Designing a minibinder against a molybdopterin synthase sulfur carrier subunit

The target is a bacterial molybdopterin synthase sulfur carrier subunit.

Target sequence: MDKTVHLQYFAILREQRGADRETLTTQAATLRDLYDALAREHGFTLTAAQVRPAVNEAVADWDRAIEDGDRIVFLPPVAGG

Starting binder sequence: SKLLAFLASKDKDGYYHKLLVEKLEKGYLATIYFPYPDSDEGPPFKEPTTKERAKQLIKEFEEKIKNFPSFQKIEYNID

Predicted complex (target, then binder):
Amino acid sequence: MDKTVHLQYFAILREQRGADRETLTTQAATLRDLYDALAREHGFTLTAAQVRPAVNEAVADWDRAIEDGDRIVFLPPVAGG
Amino acid sequence: SKLLAFLASKDKDGYYHKLLVEKLEKGYLATIYFPYPDSDEGPPFKEPTTKERAKQLIKEFEEKIKNFPSFQKIEYNID
Repeated sequence: MDKTVHLQYFAILREQRGADRETLTTQAATLRDLYDALAREHGFTLTAAQVRPAVNEAVADWDRAIEDGDRIVFLPPVAGG
Repeated sequence: SKLLAFLASKDKDGYYHKLLVEKLEKGYLATIYFPYPDSDEGPPFKEPTTKERAKQLIKEFEEKIKNFPSFQKIEYNID
């Protein structure tokens, strides 16, 4: 099921993605599935365990289901990145 | 918890300085992440705080890093 999401990347993730924001459609069911797919596609060096996601202004769990229109932020709160 | 602010930038030497501010069920939590890779990674410096102190920390941290080369900020209304 396709969902449109609005992503924002910070710090090392922005560098690795090559953009600080994007809007895309995804069939990913959870935030973790989405992040893992993006990491594989763009070569993110941080695993989901090293990143805190937030959705619609709330810090979220990686198992959260993705909903159409979600505003998703990936926060890399680790040293060096 | 509610995300209130995340500020980040590389300094001129390439190290990221980052601040995270969250609204908890009671109070606020400010977290400053250690930027330097040549020391042992330790836990980030976490400061449970008040609304007023959290606002001041955001201002002070922004003033410190806003002119760094890759400054980024997300910030929501605290009130």

Nothing here has been tested at the bench: all structures and effects on binding are a model's predictions.

The first variant carries P44N, and predicted binding is essentially unchanged. Neither proline nor asparagine at this binder strand position keeps hold of the target. Elsewhere, binder Tyr16 gains contact with target Ile12, while binder Phe6 loses it with target Pro76. The starting design remains the parent sequence.

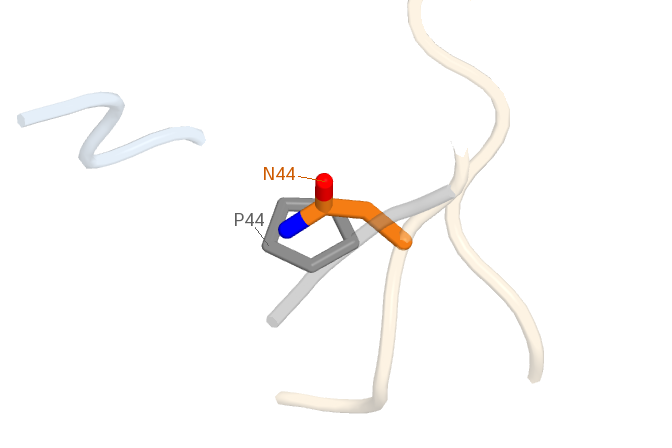
P44N has no target residue near enough to draw; in the close-ups, old side chains are gray, new ones orange and target residues blue. Here and below, any dashes link polar atoms that lie close in one sampled model; the discussion ignores those that don't recur across predictions.

P35G is predicted to be severely damaging and is dropped. Binder Pro35 has no lasting contact with the target, yet with glycine there the binder cannot be placed reliably. Contacts do not explain this, though trading a rigid residue for the most flexible one may loosen the strand.

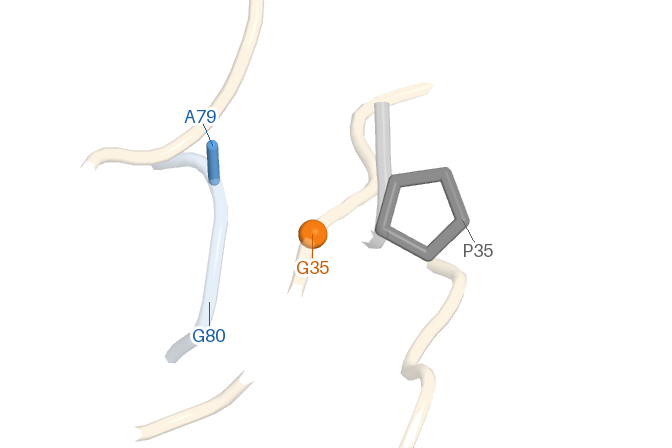
P35G, overlaid on the earlier design's pose, with target Ala79 and Gly80.

With Y76M the design ranks lower, and the parent sequence stands. Tyr76, in a binder loop, rests against target Glu57, whereas the methionine variant has no dependable binding mode. A flat ring may cover the glutamate's aliphatic stretch better than a flexible chain does.

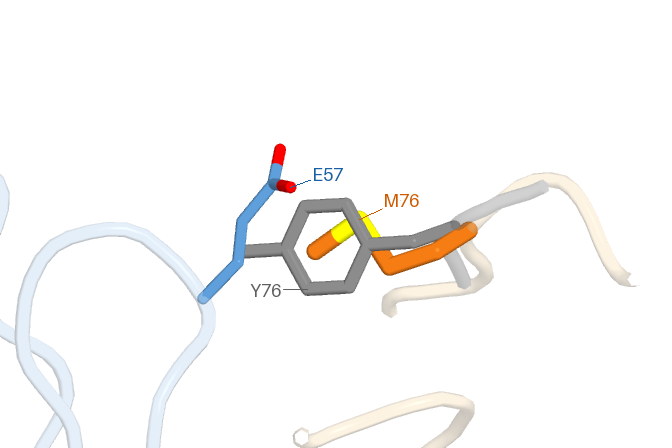
Y76M beside target Glu57.

I32M is computed to be favorable and enters the parent sequence. Ile32, on a binder strand, makes no consistent target contact, and methionine only grazes Val78 in the target's C-terminal tail. Binder Lys18 also gains a hydrogen bond to the backbone of target Gly80, so the benefit may be indirect, through a better seating of that tail.

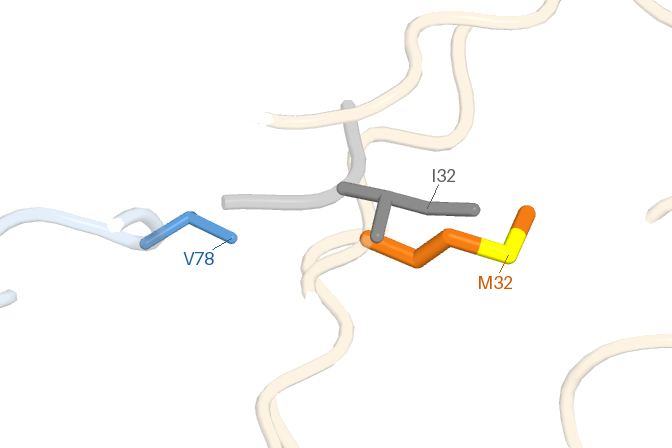
I32M beside target Val78.

Y16L ranks far lower and is discarded. From its strand, binder Tyr16 lies against target Ala11, Glu15 and Gly81, and hydrogen bonds to the Ala11 backbone and to Glu15. With leucine, the model finds no trustworthy arrangement. Leucine is hydrophobic but lacks both ring and hydroxyl, which suggests that this site needs packing and hydrogen bonding together.

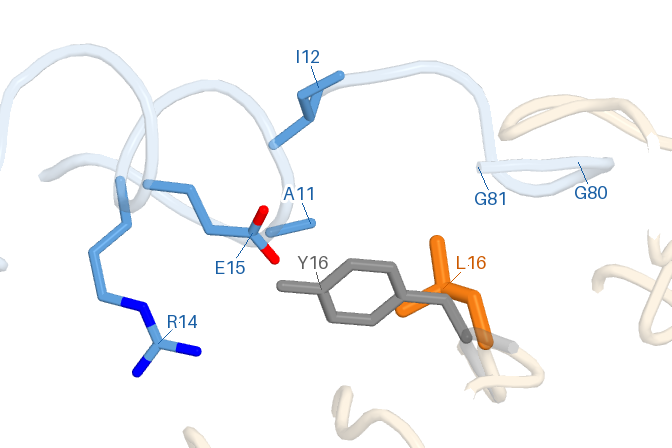
Y16L, overlaid on the earlier design's pose, with target Ala11, Ile12, Arg14, Glu15, Gly80 and Gly81.

K10I and K18R together are computed to be strongly unfavorable, and neither is kept. Both lysines sit on binder strands. Lys10 forms a salt bridge with target Glu15, while Lys18 touches target Val78 and hydrogen bonds to the backbone of Pro77 and Gly80. The variant's placement is uncertain. Isoleucine removes a charge and arginine reshapes one, but this pairing cannot separate their effects.

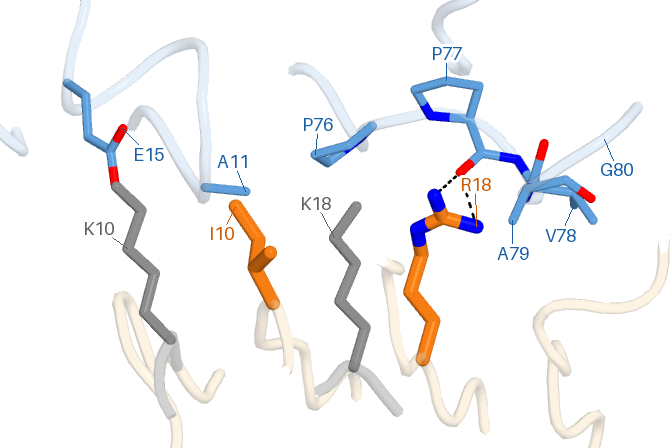
K10I and K18R with target Ala11, Glu15 and Pro76 through Gly80.

Under P43L the modelled interaction gets much weaker, so the edit is left behind. Pro43, on a binder strand, only brushes target Ala79, yet leucine leaves the complex poorly defined. So faint a contact does not account for so large a loss.

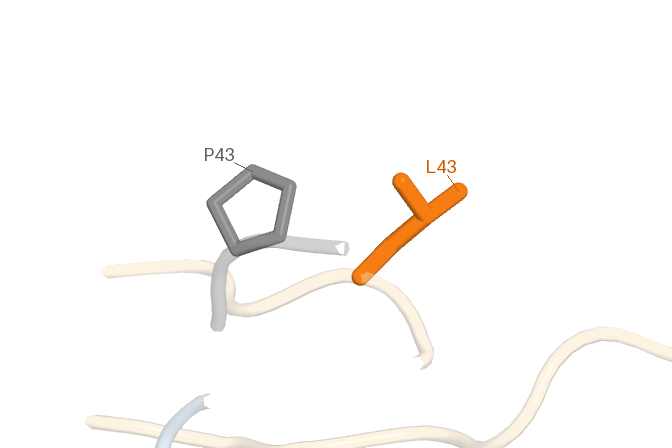
P43L, with no target residue close enough to draw.

L3Y ranks far below the parent sequence and is set aside. Binder Leu3 nestles against Ala54 and Leu75 on the target's strands, and its backbone hydrogen bonds to that of target Glu57. The tyrosine variant cannot be positioned with confidence. A larger ring with a polar tip probably fits this small hydrophobic patch badly.

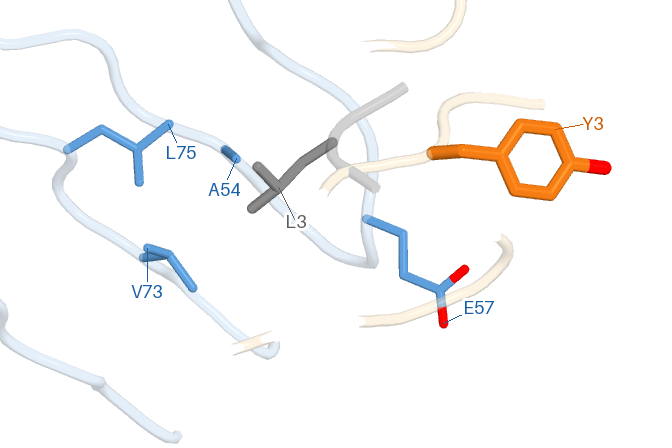
L3Y, overlaid on the earlier design's pose, with target Ala54, Glu57, Val73 and Leu75.

P43K improves predicted binding and is carried forward. The binder's light touch on target Ala79 from this position disappears, and lysine forms no persistent contact in its place, so contacts leave the gain unexplained. Given the leucine result, removing proline is not enough. An exposed position may simply suit a charged side chain better than a greasy one.

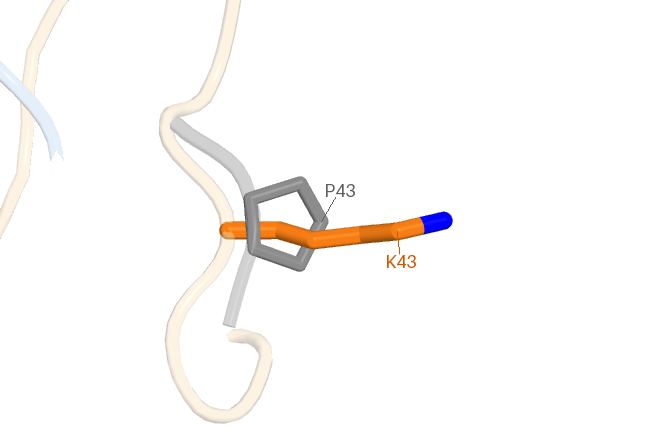
P43K, with no target residue within drawing range.

P44G is predicted to be tolerated, with no real gain, and the parent sequence stays as it is. Binder Pro44 by now leans on target Ala79, and glycine gives that up. The contact seems to contribute little.

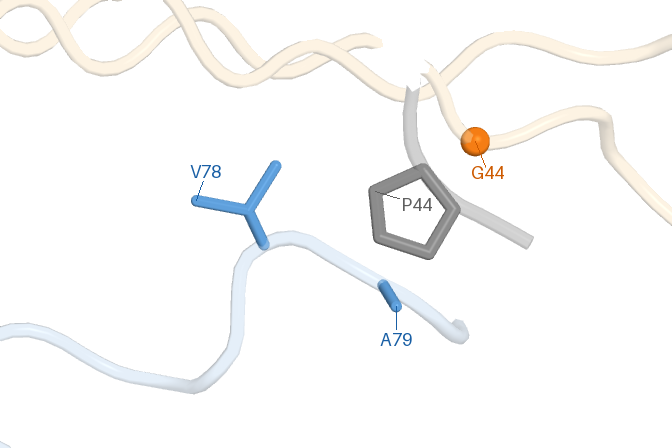
P44G near target Val78 and Ala79.

Predicted binding is sharply reduced by S1M, which is not retained. Ser1, in the binder's N-terminal loop, makes a backbone-to-backbone hydrogen bond with target Val59. Methionine loses it and merely skims target Arg52, Ala58 and Val59. Although the bond does not use the side chain, a bulkier one may push the main chain out of position.

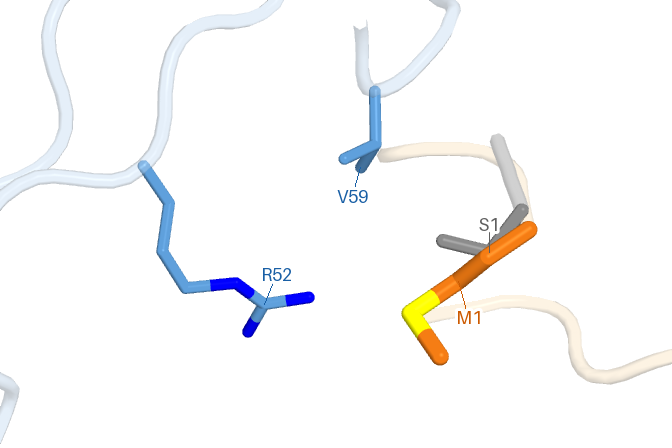
S1M with target Arg52 and Val59.

F6W is computed to be highly unfavorable and is rejected. From the same binder strand as Leu3, Phe6 fits against target Phe10, Leu75 and Pro76. With tryptophan, no convincing complex emerges. Both side chains are aromatic, so the likely problem is that the larger indole overfills this hydrophobic site.

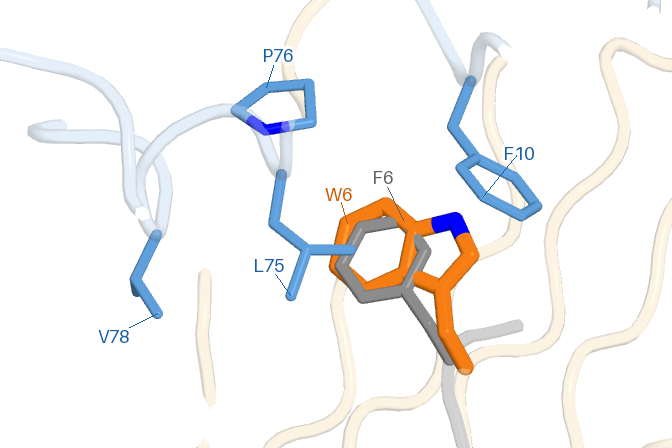
F6W among target Phe10, Leu75, Pro76 and Val78.

The variant combining F34I and P44N ranks higher and becomes the parent sequence. Binder strand position 34 stays off the target with either residue, and Asn44 touches target Ala79 as proline did. The contacts offer no explanation. P44N alone was neutral earlier, but in a different background, so neither edit can be given the credit.

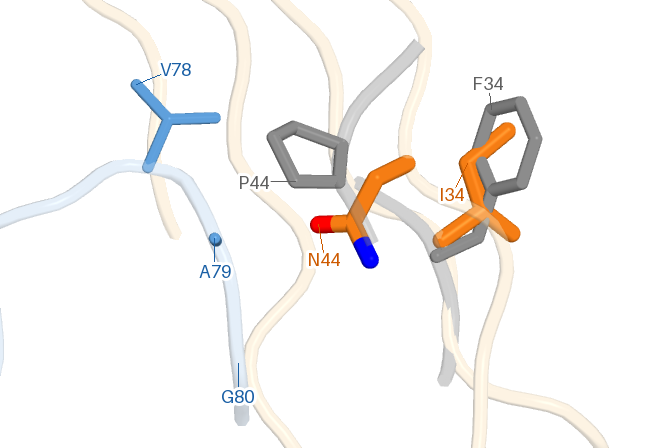
F34I and P44N near target Val78, Ala79 and Gly80.

With K10Y the modelled interaction becomes far weaker, and lysine stays. Tyrosine cannot reproduce the salt bridge from binder Lys10 to target Glu15, and the binding mode becomes doubtful. This single edit suggests that the positive charge matters, in line with the earlier variant containing K10I.

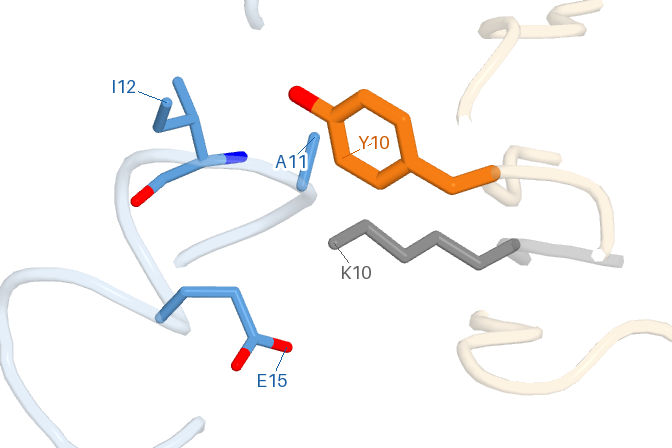
K10Y with target Ala11, Ile12 and Glu15.

Y33Q reduces predicted binding and is not adopted. Tyr33, on a binder strand, lies along the target's tail from Val78 to Gly81, whereas glutamine reaches only Val78. Binder Lys18 also loses its hydrogen bonds to the backbone of target Val78 and Gly80. The broad ring plausibly acts as a platform, holding these mostly small residues where the lysine can reach them.

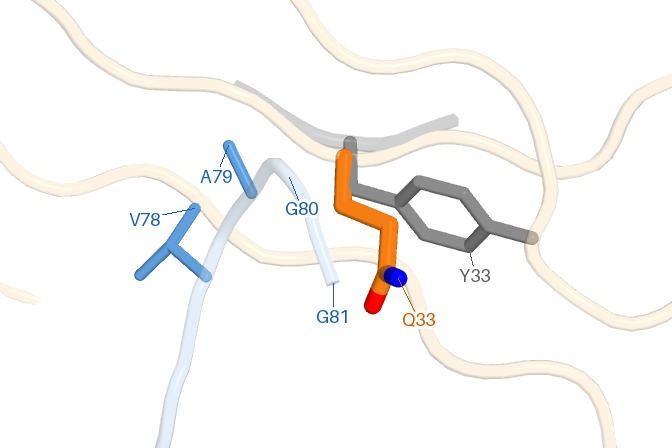
Y33Q alongside target Val78 through Gly81.

K18R, now on its own, is predicted to be very damaging and is dropped. Binder Lys18 hydrogen bonds to the backbone of target Pro77, Val78 and Gly80. Arginine touches Pro77 and Val78 but keeps only the bond to Pro77. Since the charge is conserved, shape is the likely cause: the tail's carbonyls may gather around a compact amino group more easily than around a flat guanidinium. This edit could therefore also have contributed to the loss seen with K10I.

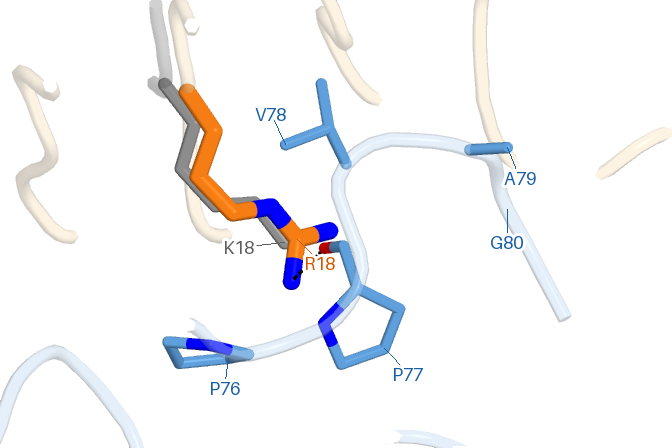
K18R with target Pro76 through Gly80.

D13N with N44H is predicted to be advantageous, and both edits join the parent sequence. Binder loop position 13 has no regular target contact before or after, and His44 rests against target Ala79 as asparagine did. Removing a negative charge or adding a ring beside the tail might help, but the contacts do not show which.

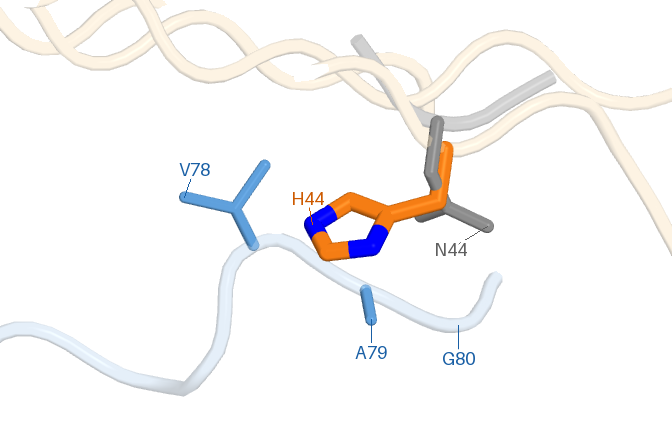
N44H near target Val78, Ala79 and Gly80.

L3F with K18E ranks much lower, and both are discarded. Binder Phe3 keeps contact with target Leu75 but loses Ala54 and the backbone bond to Glu57. Nearby, binder Ser1 loses its bond to target Val59, and binder Phe6 parts from target Pro76. As with tyrosine, a ring at position 3 may be too bulky.

Binder Glu18 still touches the target's tail, but its backbone hydrogen bonds run to Ala79, Gly80 and Gly81, and those to Pro77 and Val78 are gone. Binder Tyr16 loses its backbone bond to target Gly81, while binder Gln72 gains a hydrogen bond to target Arg14. A carboxylate accepts hydrogen bonds where lysine donates them, so the tail probably rearranges. Either edit could drive the loss.

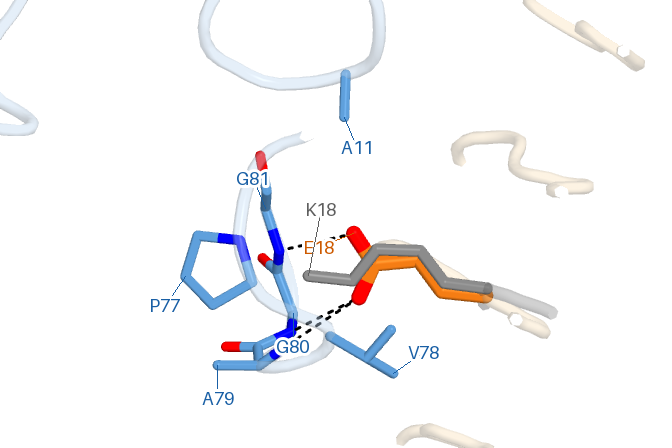
K18E with target Ala11 and Pro77 through Gly81.

For Y33L with K73E, predicted binding is greatly reduced, and the parent sequence is retained. Binder Leu33, like glutamine before it, holds only Val78 of the target's tail. Binder Tyr16 lets go of target Gly81, and binder Leu3 of target Ala54.

On another binder strand, Lys73 only skirts target Gln8 and Phe10. Glu73 lies against target Phe10 and Arg14, forms a salt bridge with Arg14 and hydrogen bonds to the Ala11 backbone, while binder Phe71 also meets Arg14. These additions do not rescue the variant. Losing the ring at 33 is a plausible cause, given Y33Q, but K73E is never tried alone.

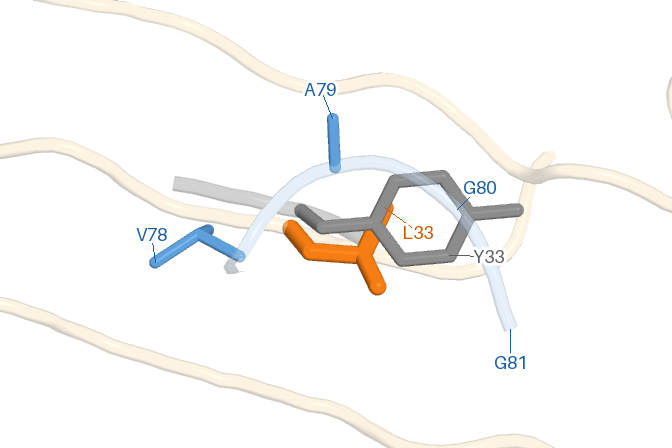
Y33L alongside target Val78 through Gly81.

The best design overall carries D13N, I32M, F34I, P43K and P44H relative to the start. It ranks far higher than the starting binder, and its interface is predicted with confidence.

Final binder sequence: SKLLAFLASKDKNGYYHKLLVEKLEKGYLATMYIPYPDSDEGKHFKEPTTKERAKQLIKEFEEKIKNFPSFQKIEYNID

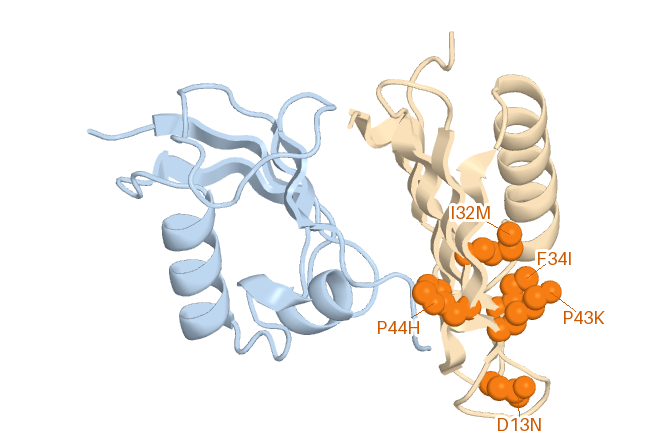
The final complex, with the target pale blue, the binder pale orange and side chains that differ from the start as orange spheres.

Against this target, the predictions favor closely fitted hydrophobic side chains: binder Leu3 on target Ala54 and Leu75, and binder Phe6 on target Phe10, Leu75 and Pro76. Next to them, they favor a small Ser1, whose backbone bonds to target Val59, and the ring of Tyr76 against target Glu57. Around target Ala11 and Glu15, they favor the positive charge of binder Lys10 and the ring and hydroxyl of binder Tyr16. For the target's tail, they favor Lys18 as a compact hydrogen bond donor and Tyr33 as an aromatic platform.

Other contacts in the final model are never edited, so their preferences are unknown. They include binder Glu22 with target Arg52, binder Gln72 and Ile74 around target Phe10, and binder Leu20 and Thr31 on target Val78.

The predictions disfavor more bulk at binder positions 1, 3 and 6, removing the charge at 10, arginine at 18, and losing the rings at 16, 33 and 76. Glycine at 35 and leucine at 43 also fare badly despite little contact at those positions. The computed gains all come from edits at the edge of the interface or away from it, with the main contact residues left intact.